# Side-chain swaps in a nanobody against a bacterial DUF4188 protein

The surface this nanobody covers is mostly a helical stretch of a bacterial DUF4188 domain-containing protein, where charged side chains sit among aromatic and small nonpolar ones. A strand lies at the edge of the site. All structures and outcomes here come from computational predictions, and none has been measured in an experiment.

The target sequence: MVKNICYNQNMFIHVVLFEVKPGEVAKYRKDSLMWARHTKKAGGFAAYHTMKRYGFKDQYASVYQWAKKSDHDRFMRKYHDWLVAKSKAKVKVLGYYNLKAIDGLENNC

The starting nanobody, 119 residues long: QVQLQESGGGLVQAGGSLRLSCAASGYISGIRLTAWYRQAPGKEREFVAAINKEGNIFYADSVKGRFTISRDNAKNTVYLQMNSLKPEDTAVYYCAALKRTGTIFNTYWGQGTQVTVSS

In silico complex, binder last:
């Protein structure tokens, strides 16, 4: 049986890995929702998740999924500095991961 | 290493206008965004308006349509034109600058300027 390609071949995932001390977690989660609300309104937004990293103490990831990299880049050019200025949590960035899908299989195709 | 000086505050009747200025000096390269915040007695400091390096402008919902932020790059000055002022706008207004140095962001604050709107 012939199937159409069942994933976005241009999907872009932006991940920021953080160290967040216990006293900052509530503020970090609040900041994350504030960022997520803005990204949800942006063209090309697909999904956002705040994630806790298994096997590592005090590590969290903010995971953004976009239709394509240019959607992410356009959003960040406009909103990044303003949203940084509005953020309250003291966090340490451990890494940035910028990933494009090269294969995929998604439900509900 | 960034100094911000606000000016233009004062007493004005409801319905009136004021123009605030925020002059930046010192090591100002690397400023990514300049913003106005305000703080009324007994309240938390709240965002009012911002302009970033690319010229994008942001307003709090409570001031949209009444306040206008602008920038004069030659004078390293950001302005806040405040029209149709209400008693609820009474606050100390602070200028803030977000500066990037490598991967680190720091915020510098001015001393504030009092705006009082009488009914």
């Amino acid at each position: 049986m012939v199937k159409n390609i069942c994933y976005n071949q241009n999907m872009f995932i932006h991940v920021v890995l953080f160290e967040v001390k216990p006293g900052e977690v509530a503020k970090y989660r609040k900041d994350s929702l504030m960022w997520a609300r803005h990204t949800k309104k942006a063209g090309g937004f697909a999904a956002y998740h705040t994630m806790k990293r298994y096997g590592f103490k005090d590590q969290y990831a903010s995971v953004y999924q976009w239709a394509k990299k240019s959607d992410h880049d356009r959003f960040m050019r406009k909103y990044h500095d303003w949203l940084v200025a509005k953020s309250k949590a003291k966090v340490k960035v451990l890494g940035y991961y910028n990933l494009k899908a090269i294969d995929g299989l998604e439900n509900n195709c | 290493q960034v100094q911000l000086q606000e000016s233009g505050g004062g007493l004005v009747q409801a319905g009136g206008s004021l123009r605030l200025s925020c002059a930046a000096s010192g090591y100002i390269s690397g400023i990514r965004l300049t913003a106005w915040y305000r703080q009324a007695p007994g309240k938390e400091r709240e965002f009012v308006a911002a302009i970033n390096k690319e010229g994008n402008i942001f307003y709090a919902d409570s001031v949209k349509g009444r306040f206008t932020i602008s920038r004069d790059n030659a004078k390293n000055t950001v302005y806040l034109q405040m029209n149709s002022l209400k008693p609820e706008d009474t606050a100390v207004y602070y200028c803030a600058a977000l500066k990037r140095t490598g991967t680190i962001f720091n915020t510098y604050w001015g001393q504030g300027t009092q705006v009082t709107v009488s009914s």

Residues are numbered sequentially along each chain, without an antibody numbering scheme. At the start, the binder's three loops, CDR1, CDR2 and CDR3, meet the target between Lys78 and Val84, and its framework residue Phe47 rests on the target's Trp82. Each round makes one or two swaps in the best design so far, the incumbent.

1. The swap L33Y changes the binder's Leu33, a CDR1 residue lying against the target's Asp81 and Trp82. How should the variant rank against the incumbent in predicted binding? Far below it. No reliable pose emerges, so the tyrosine's contacts are unknown, but its ring may be too bulky for the space leucine fills.

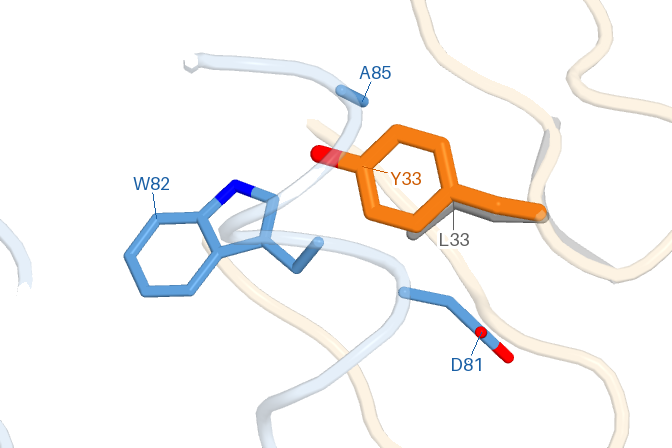
L33Y is laid onto the earlier design's pose, with the old side chain gray, the new one orange and the target's Asp81, Trp82 and Ala85 blue. The close-ups each come from a single predicted structure, whose polar contacts are dashed; the text follows the consensus of the predictions, so the two can differ.

2. L33V shortens the same leucine, while F58Y adds a hydroxyl to Phe58 in CDR2, which touches the target's Lys78, Tyr79 and Trp82. Does this version improve on the incumbent? No, predicted binding declines. The complex is too uncertain to read. Valine may reach less far, or the hydroxyl may be awkward to bury, and the pair cannot separate these effects.

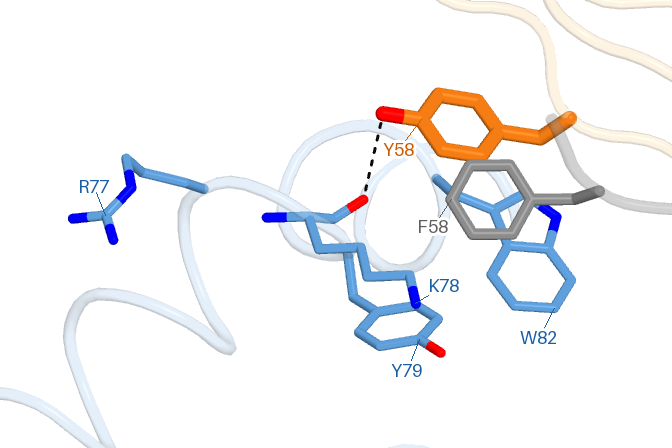
F58Y is shown with the target's Arg77, Lys78, Tyr79 and Trp82.

3. E54Y replaces Glu54 in CDR2, whose negative charge sits close to that of the target's Asp81. Would the nanobody bind better or worse afterward? Better, by the prediction, and E54Y enters the incumbent. Tyr54 lies against the target's Arg77, and the binder's Asn52 gains a hydrogen bond to that arginine's backbone. Relief of charge repulsion and the added contacts probably both help.

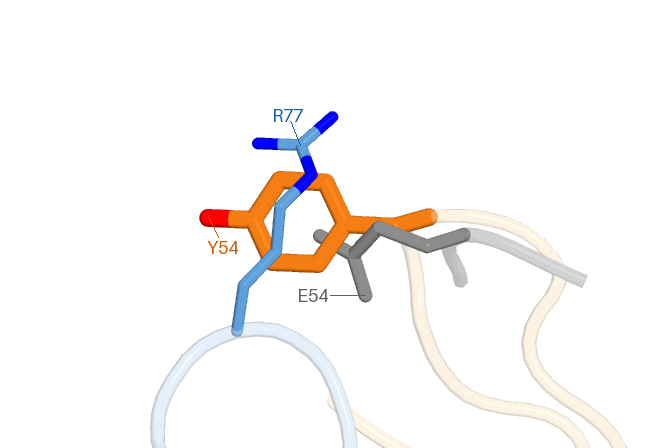
E54Y is shown beside the target's Arg77.

4. N52E and N56D make two CDR2 residues acidic. Asn52 hydrogen-bonds to the target backbone at Arg77 and Lys78, and Asn56 leans on Lys78. Is the pair expected to enhance or reduce affinity? To reduce it sharply. The variant has no dependable placement. Acids might seem suited to these basic neighbors, but glutamate cannot donate hydrogen bonds as asparagine does, and the target's Asp81 may repel the added charge.

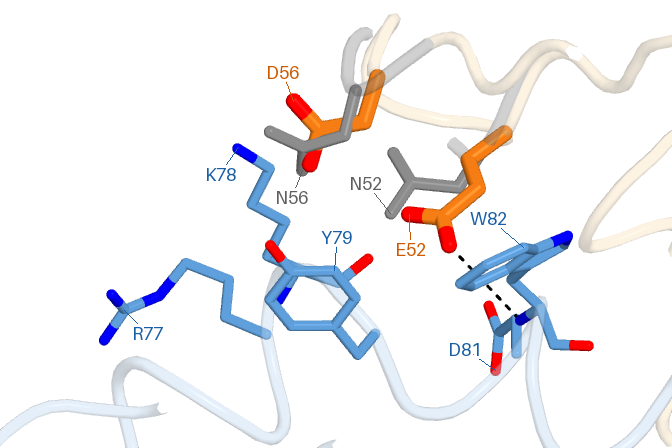
N52E and N56D appear with the target's Arg77, Lys78, Tyr79, Asp81 and Trp82.

5. R32Y replaces Arg32 in CDR1, which forms a salt bridge with the target's Asp81, and Y54L replaces the ring resting on the target's Arg77. Is this variant predicted to bind worse than the incumbent? Yes, far worse. Its pose is unresolved. Tyrosine cannot supply the bridge's positive charge, a likely cost, though Leu54 may contribute too.

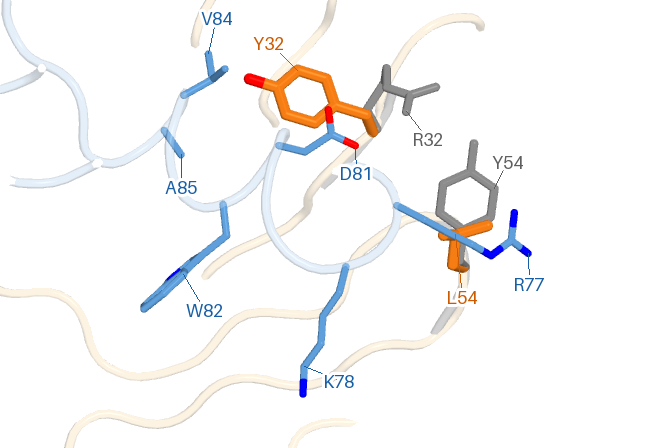
R32Y and Y54L are laid onto the earlier design's pose, near target residues including Arg77, Asp81 and Trp82.

6. R32K alone keeps a positive charge where the binder's Arg32 pairs with the target's Asp81. Where should it rank in computed binding? Far below the incumbent. Lys32 still touches Asp81, but the salt bridge is gone. Charge alone seems insufficient: arginine's broad guanidinium group may meet the carboxylate with a reach and geometry that lysine lacks.

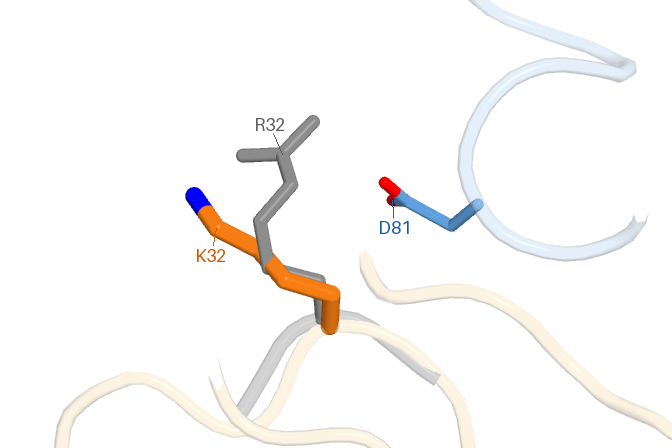
R32K is shown beside the target's Asp81.

7. R32N puts a short amide in place of the arginine bridging to the target's Asp81, and Y54L again removes the ring from the target's Arg77. Is binding improved over the incumbent? No, it is predicted to fall steeply. No trustworthy contacts can be read, but asparagine is neutral and much shorter, which fits a lost salt bridge. The leucine's share remains unknown.

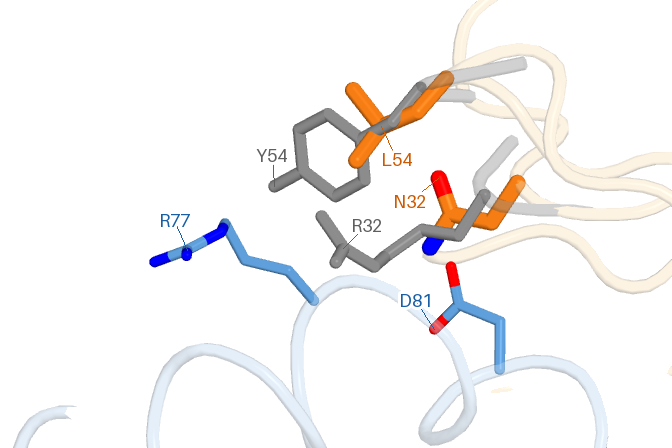
R32N and Y54L appear with the target's Arg77 and Asp81.

8. L33F and Y54W enlarge two binder residues: Leu33, on the target's Asp81 and Trp82, and Tyr54, on its Arg77. Would the nanobody bind better or worse after these two swaps? Much worse, according to the model, which settles on no clear pose. Crowding at position 33 would agree with round 1, although the tryptophan could also be responsible.

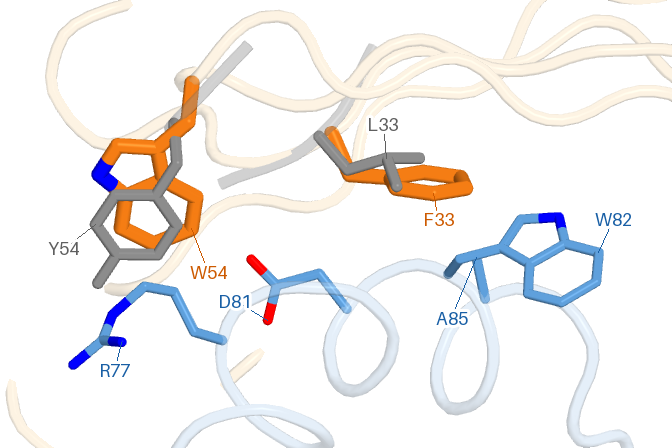
L33F and Y54W appear with the target's Arg77, Asp81, Trp82 and Ala85.

9. T103I changes Thr103 in CDR3, which only grazes Tyr96 on the target's strand. Is it expected to raise or lower affinity? Neither, so the incumbent keeps threonine. Ile103 does make fuller contact with Tyr96, as a larger nonpolar side chain might. The contacts do not explain why this brings no gain.

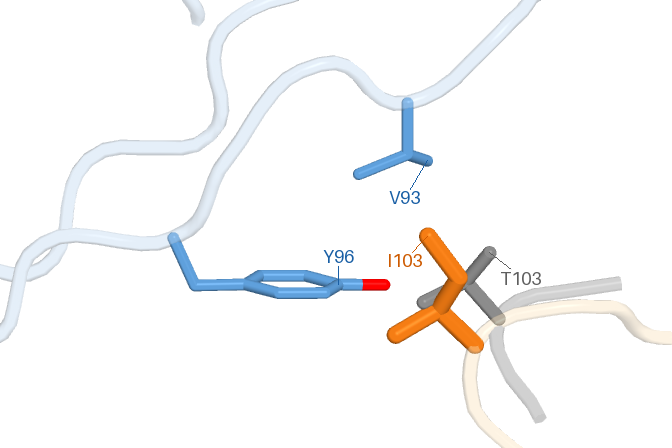
T103I is shown with the target's Val93 and Tyr96.

10. N56Q adds one methylene to the binder's Asn56, which sits against the target's Lys78. Is the variant a worse binder than the incumbent? Yes, by a wide predicted margin. Gln56 still touches Lys78, but the binder's Asn52 loses its hydrogen bonds to the target backbone. Elsewhere, binder Tyr37 gains a hydrogen bond to the backbone of target Ala85, and binder Glu44 a salt bridge with target Lys88. This suggests that the nanobody shifts, and that the new bonds do not repay the loss.

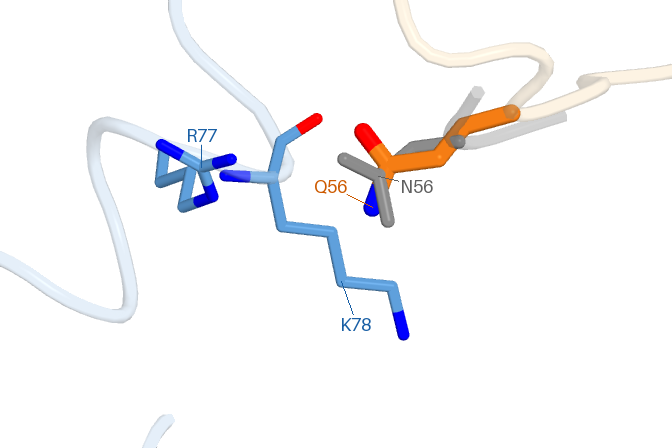
N56Q is shown with the target's Arg77 and Lys78.

11. L33V trims the leucine on the target's Asp81 and Trp82, and F105I replaces Phe105, a CDR3 ring lying on the target's His80 and Val84. How should the pair rank against the incumbent? Far lower in predicted binding. The model cannot place this variant with confidence. Both new side chains are smaller and branch near the backbone, so either could leave a gap.

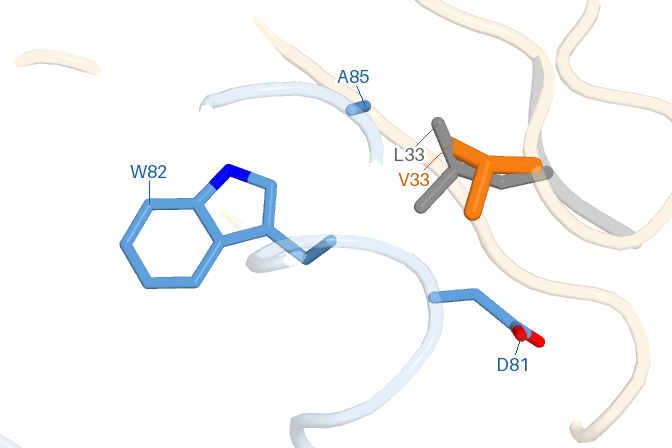
L33V is laid onto the earlier design's pose beside the target's Asp81, Trp82 and Ala85.

12. L33A and F58V shrink two binder residues that share the target's Trp82, with Leu33 also touching Asp81 and Phe58 touching Lys78 and Tyr79. Does modelled binding improve on the incumbent? No, it drops heavily. There is no convincing pose to inspect, but the swaps plausibly strip away much of the nonpolar cover around the tryptophan.

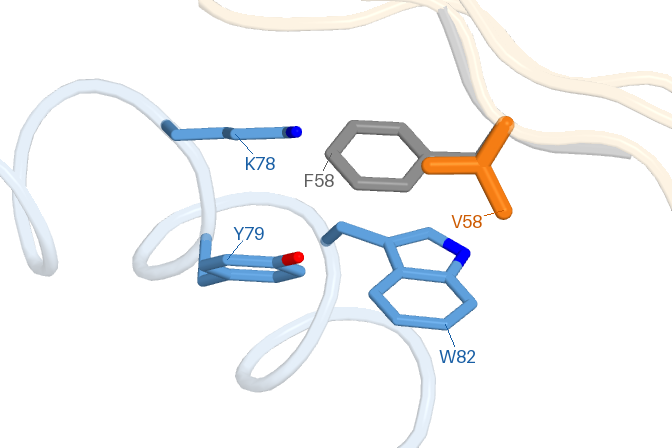
F58V is laid onto the earlier design's pose beside the target's Lys78, Tyr79 and Trp82.

13. R32P puts proline where the binder's Arg32 bridges to the target's Asp81. Would the nanobody bind better or worse? Far worse, the prediction says, and its position on the target becomes uncertain. Proline offers no charge to the aspartate, and its constrained backbone may also bend CDR1.

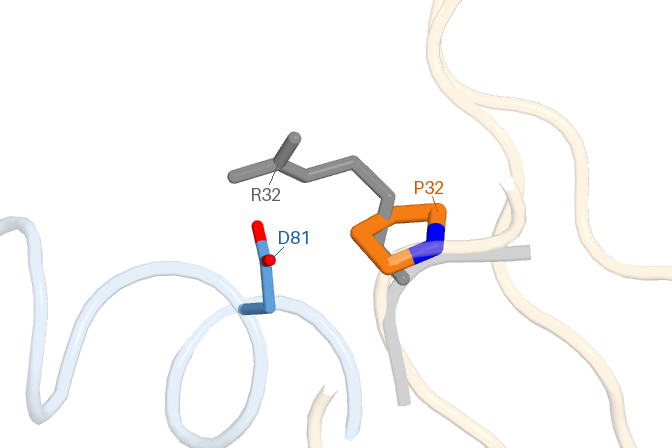
R32P is shown beside the target's Asp81.

14. K99V and F105Y both alter CDR3, where Lys99 has no lasting contact with the target and Phe105 covers the target's His80 and Val84. Is the pair expected to enhance or reduce affinity? To enhance it, and both swaps join E54Y in the incumbent. Tyr105 keeps the same partners, and Val99 makes no consistent contact either, so the contacts leave the gain unexplained. The new hydroxyl or a change in the loop's preferred shape could matter, but neither swap can be credited alone.

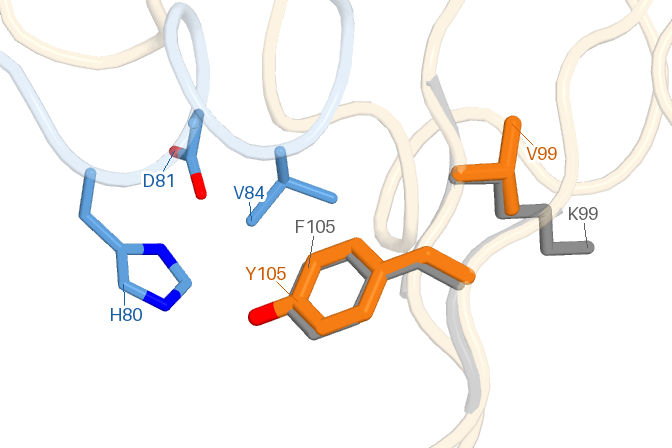
F105Y and K99V appear with the target's His80, Asp81 and Val84.

15. R32Q trades the binder's Arg32, still paired with the target's Asp81, for a fairly long, neutral amide. Is it worse at binding than the incumbent? Yes, much worse in the model. Gln32 stays against Asp81 without a salt bridge. As with lysine, touching the aspartate appears to be no substitute for pairing with it.

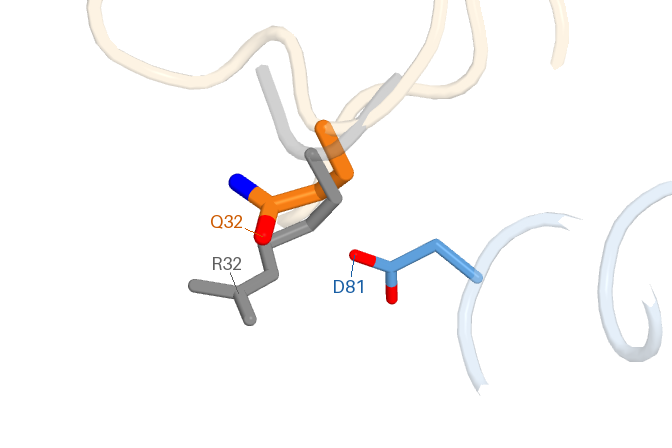
R32Q is shown beside the target's Asp81.

16. L33A cuts back the leucine on the target's Asp81 and Trp82, and T103S trims the threonine that brushes its Tyr96. Where should this variant rank? Far beneath the incumbent in predicted binding, with no well-defined pose. Lost packing at position 33 is the likelier cause, since Thr103 makes so little contact, but the round does not isolate it.

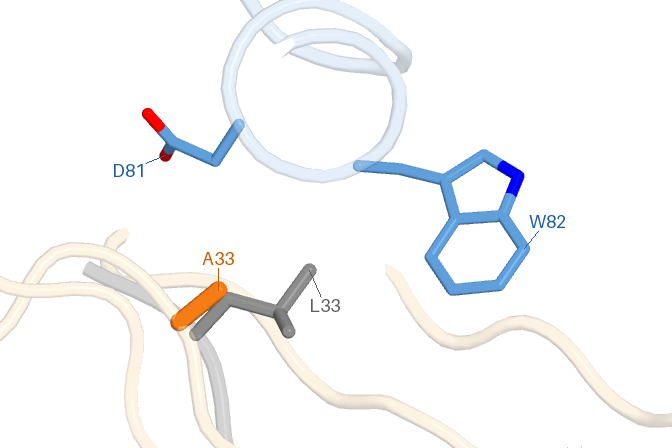
L33A is shown with the target's Asp81 and Trp82.

17. N56F puts an aromatic ring where the binder's Asn56 meets the target's Lys78. Compared with the incumbent, is binding improved? Yes, predicted binding improves, and N56F is carried forward. Phe56 touches both Arg77 and Lys78 on the target. A flat ring can lie along the hydrocarbon stems of these basic residues, which may be why it helps where the flexible, polar glutamine does not.

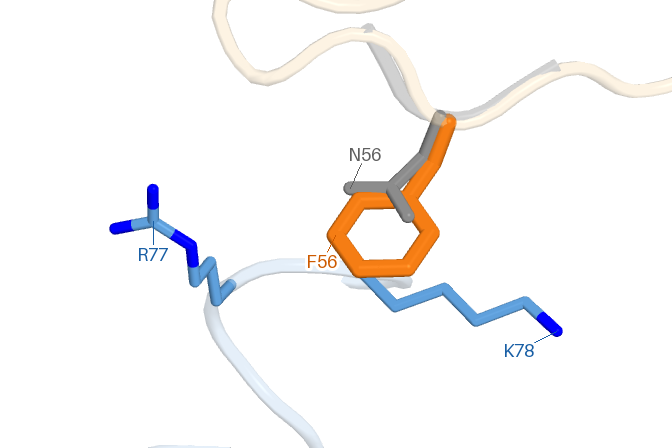
N56F is shown with the target's Arg77 and Lys78.

18. F58S puts a small polar residue in place of the binder's Phe58, which spans the target's Lys78, Tyr79 and Trp82. Would the nanobody bind better or worse with serine here? Far worse, as computed. Ser58 keeps contact with Trp82 but no longer reaches Lys78 or Tyr79, suggesting that the ring's breadth is what matters.

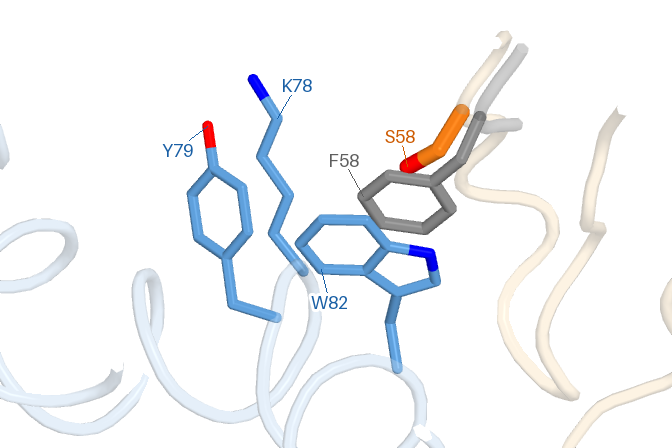
F58S is shown with the target's Lys78, Tyr79 and Trp82.

The best design in the series is the incumbent from round 17, carrying E54Y, N56F, K99V and F105Y. It ranks far above the start in predicted binding, and its interface is modelled with moderate confidence.

Its sequence: QVQLQESGGGLVQAGGSLRLSCAASGYISGIRLTAWYRQAPGKEREFVAAINKYGFIFYADSVKGRFTISRDNAKNTVYLQMNSLKPEDTAVYYCAALVRTGTIYNTYWGQGTQVTVSS

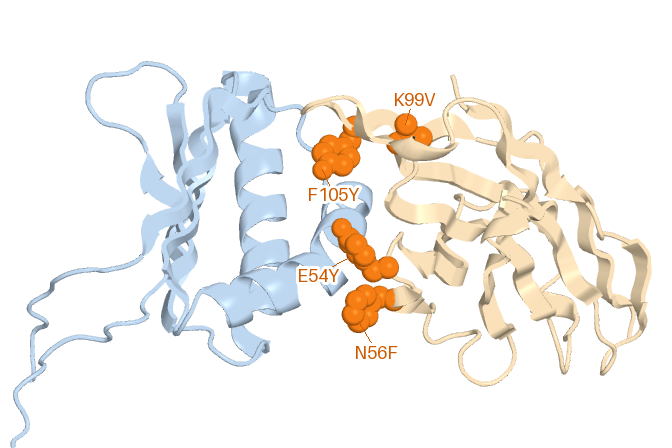
The whole final complex shows the target in pale blue and the binder in pale orange, with side chains that differ from the start as orange spheres.

## What this target wants from a binder

The predictions favor a binder built around the target's Asp81 and Trp82. Binder position 32 calls for arginine to form the salt bridge with Asp81, and even lysine falls far short. Position 33 suits leucine, as every variant with a larger or smaller residue there ranks lower, though most carry a second swap. Phenylalanine at 58 spans the target's Lys78, Tyr79 and Trp82, while the binder's Phe47 and Ala50, neither of them varied, also rest on Trp82.

Over the target's Arg77 and Lys78, the predictions favor neutral rings, tyrosine at 54 and phenylalanine at 56, with the binder's Asn52 hydrogen-bonding to the target backbone. In CDR3, they favor Tyr105 on the target's His80 and Val84 in combination with Val99. The binder's unvaried Leu98 adds contact with Asp81 and Val84, and position 103 accepts threonine or isoleucine about equally.

The changes to avoid, on this computed evidence, are replacing the binder's Arg32, resizing Leu33, shrinking Phe58, disturbing the hydrogen bonds of Asn52, and placing acidic side chains in this part of CDR2, however inviting the target's nearby positive charges look.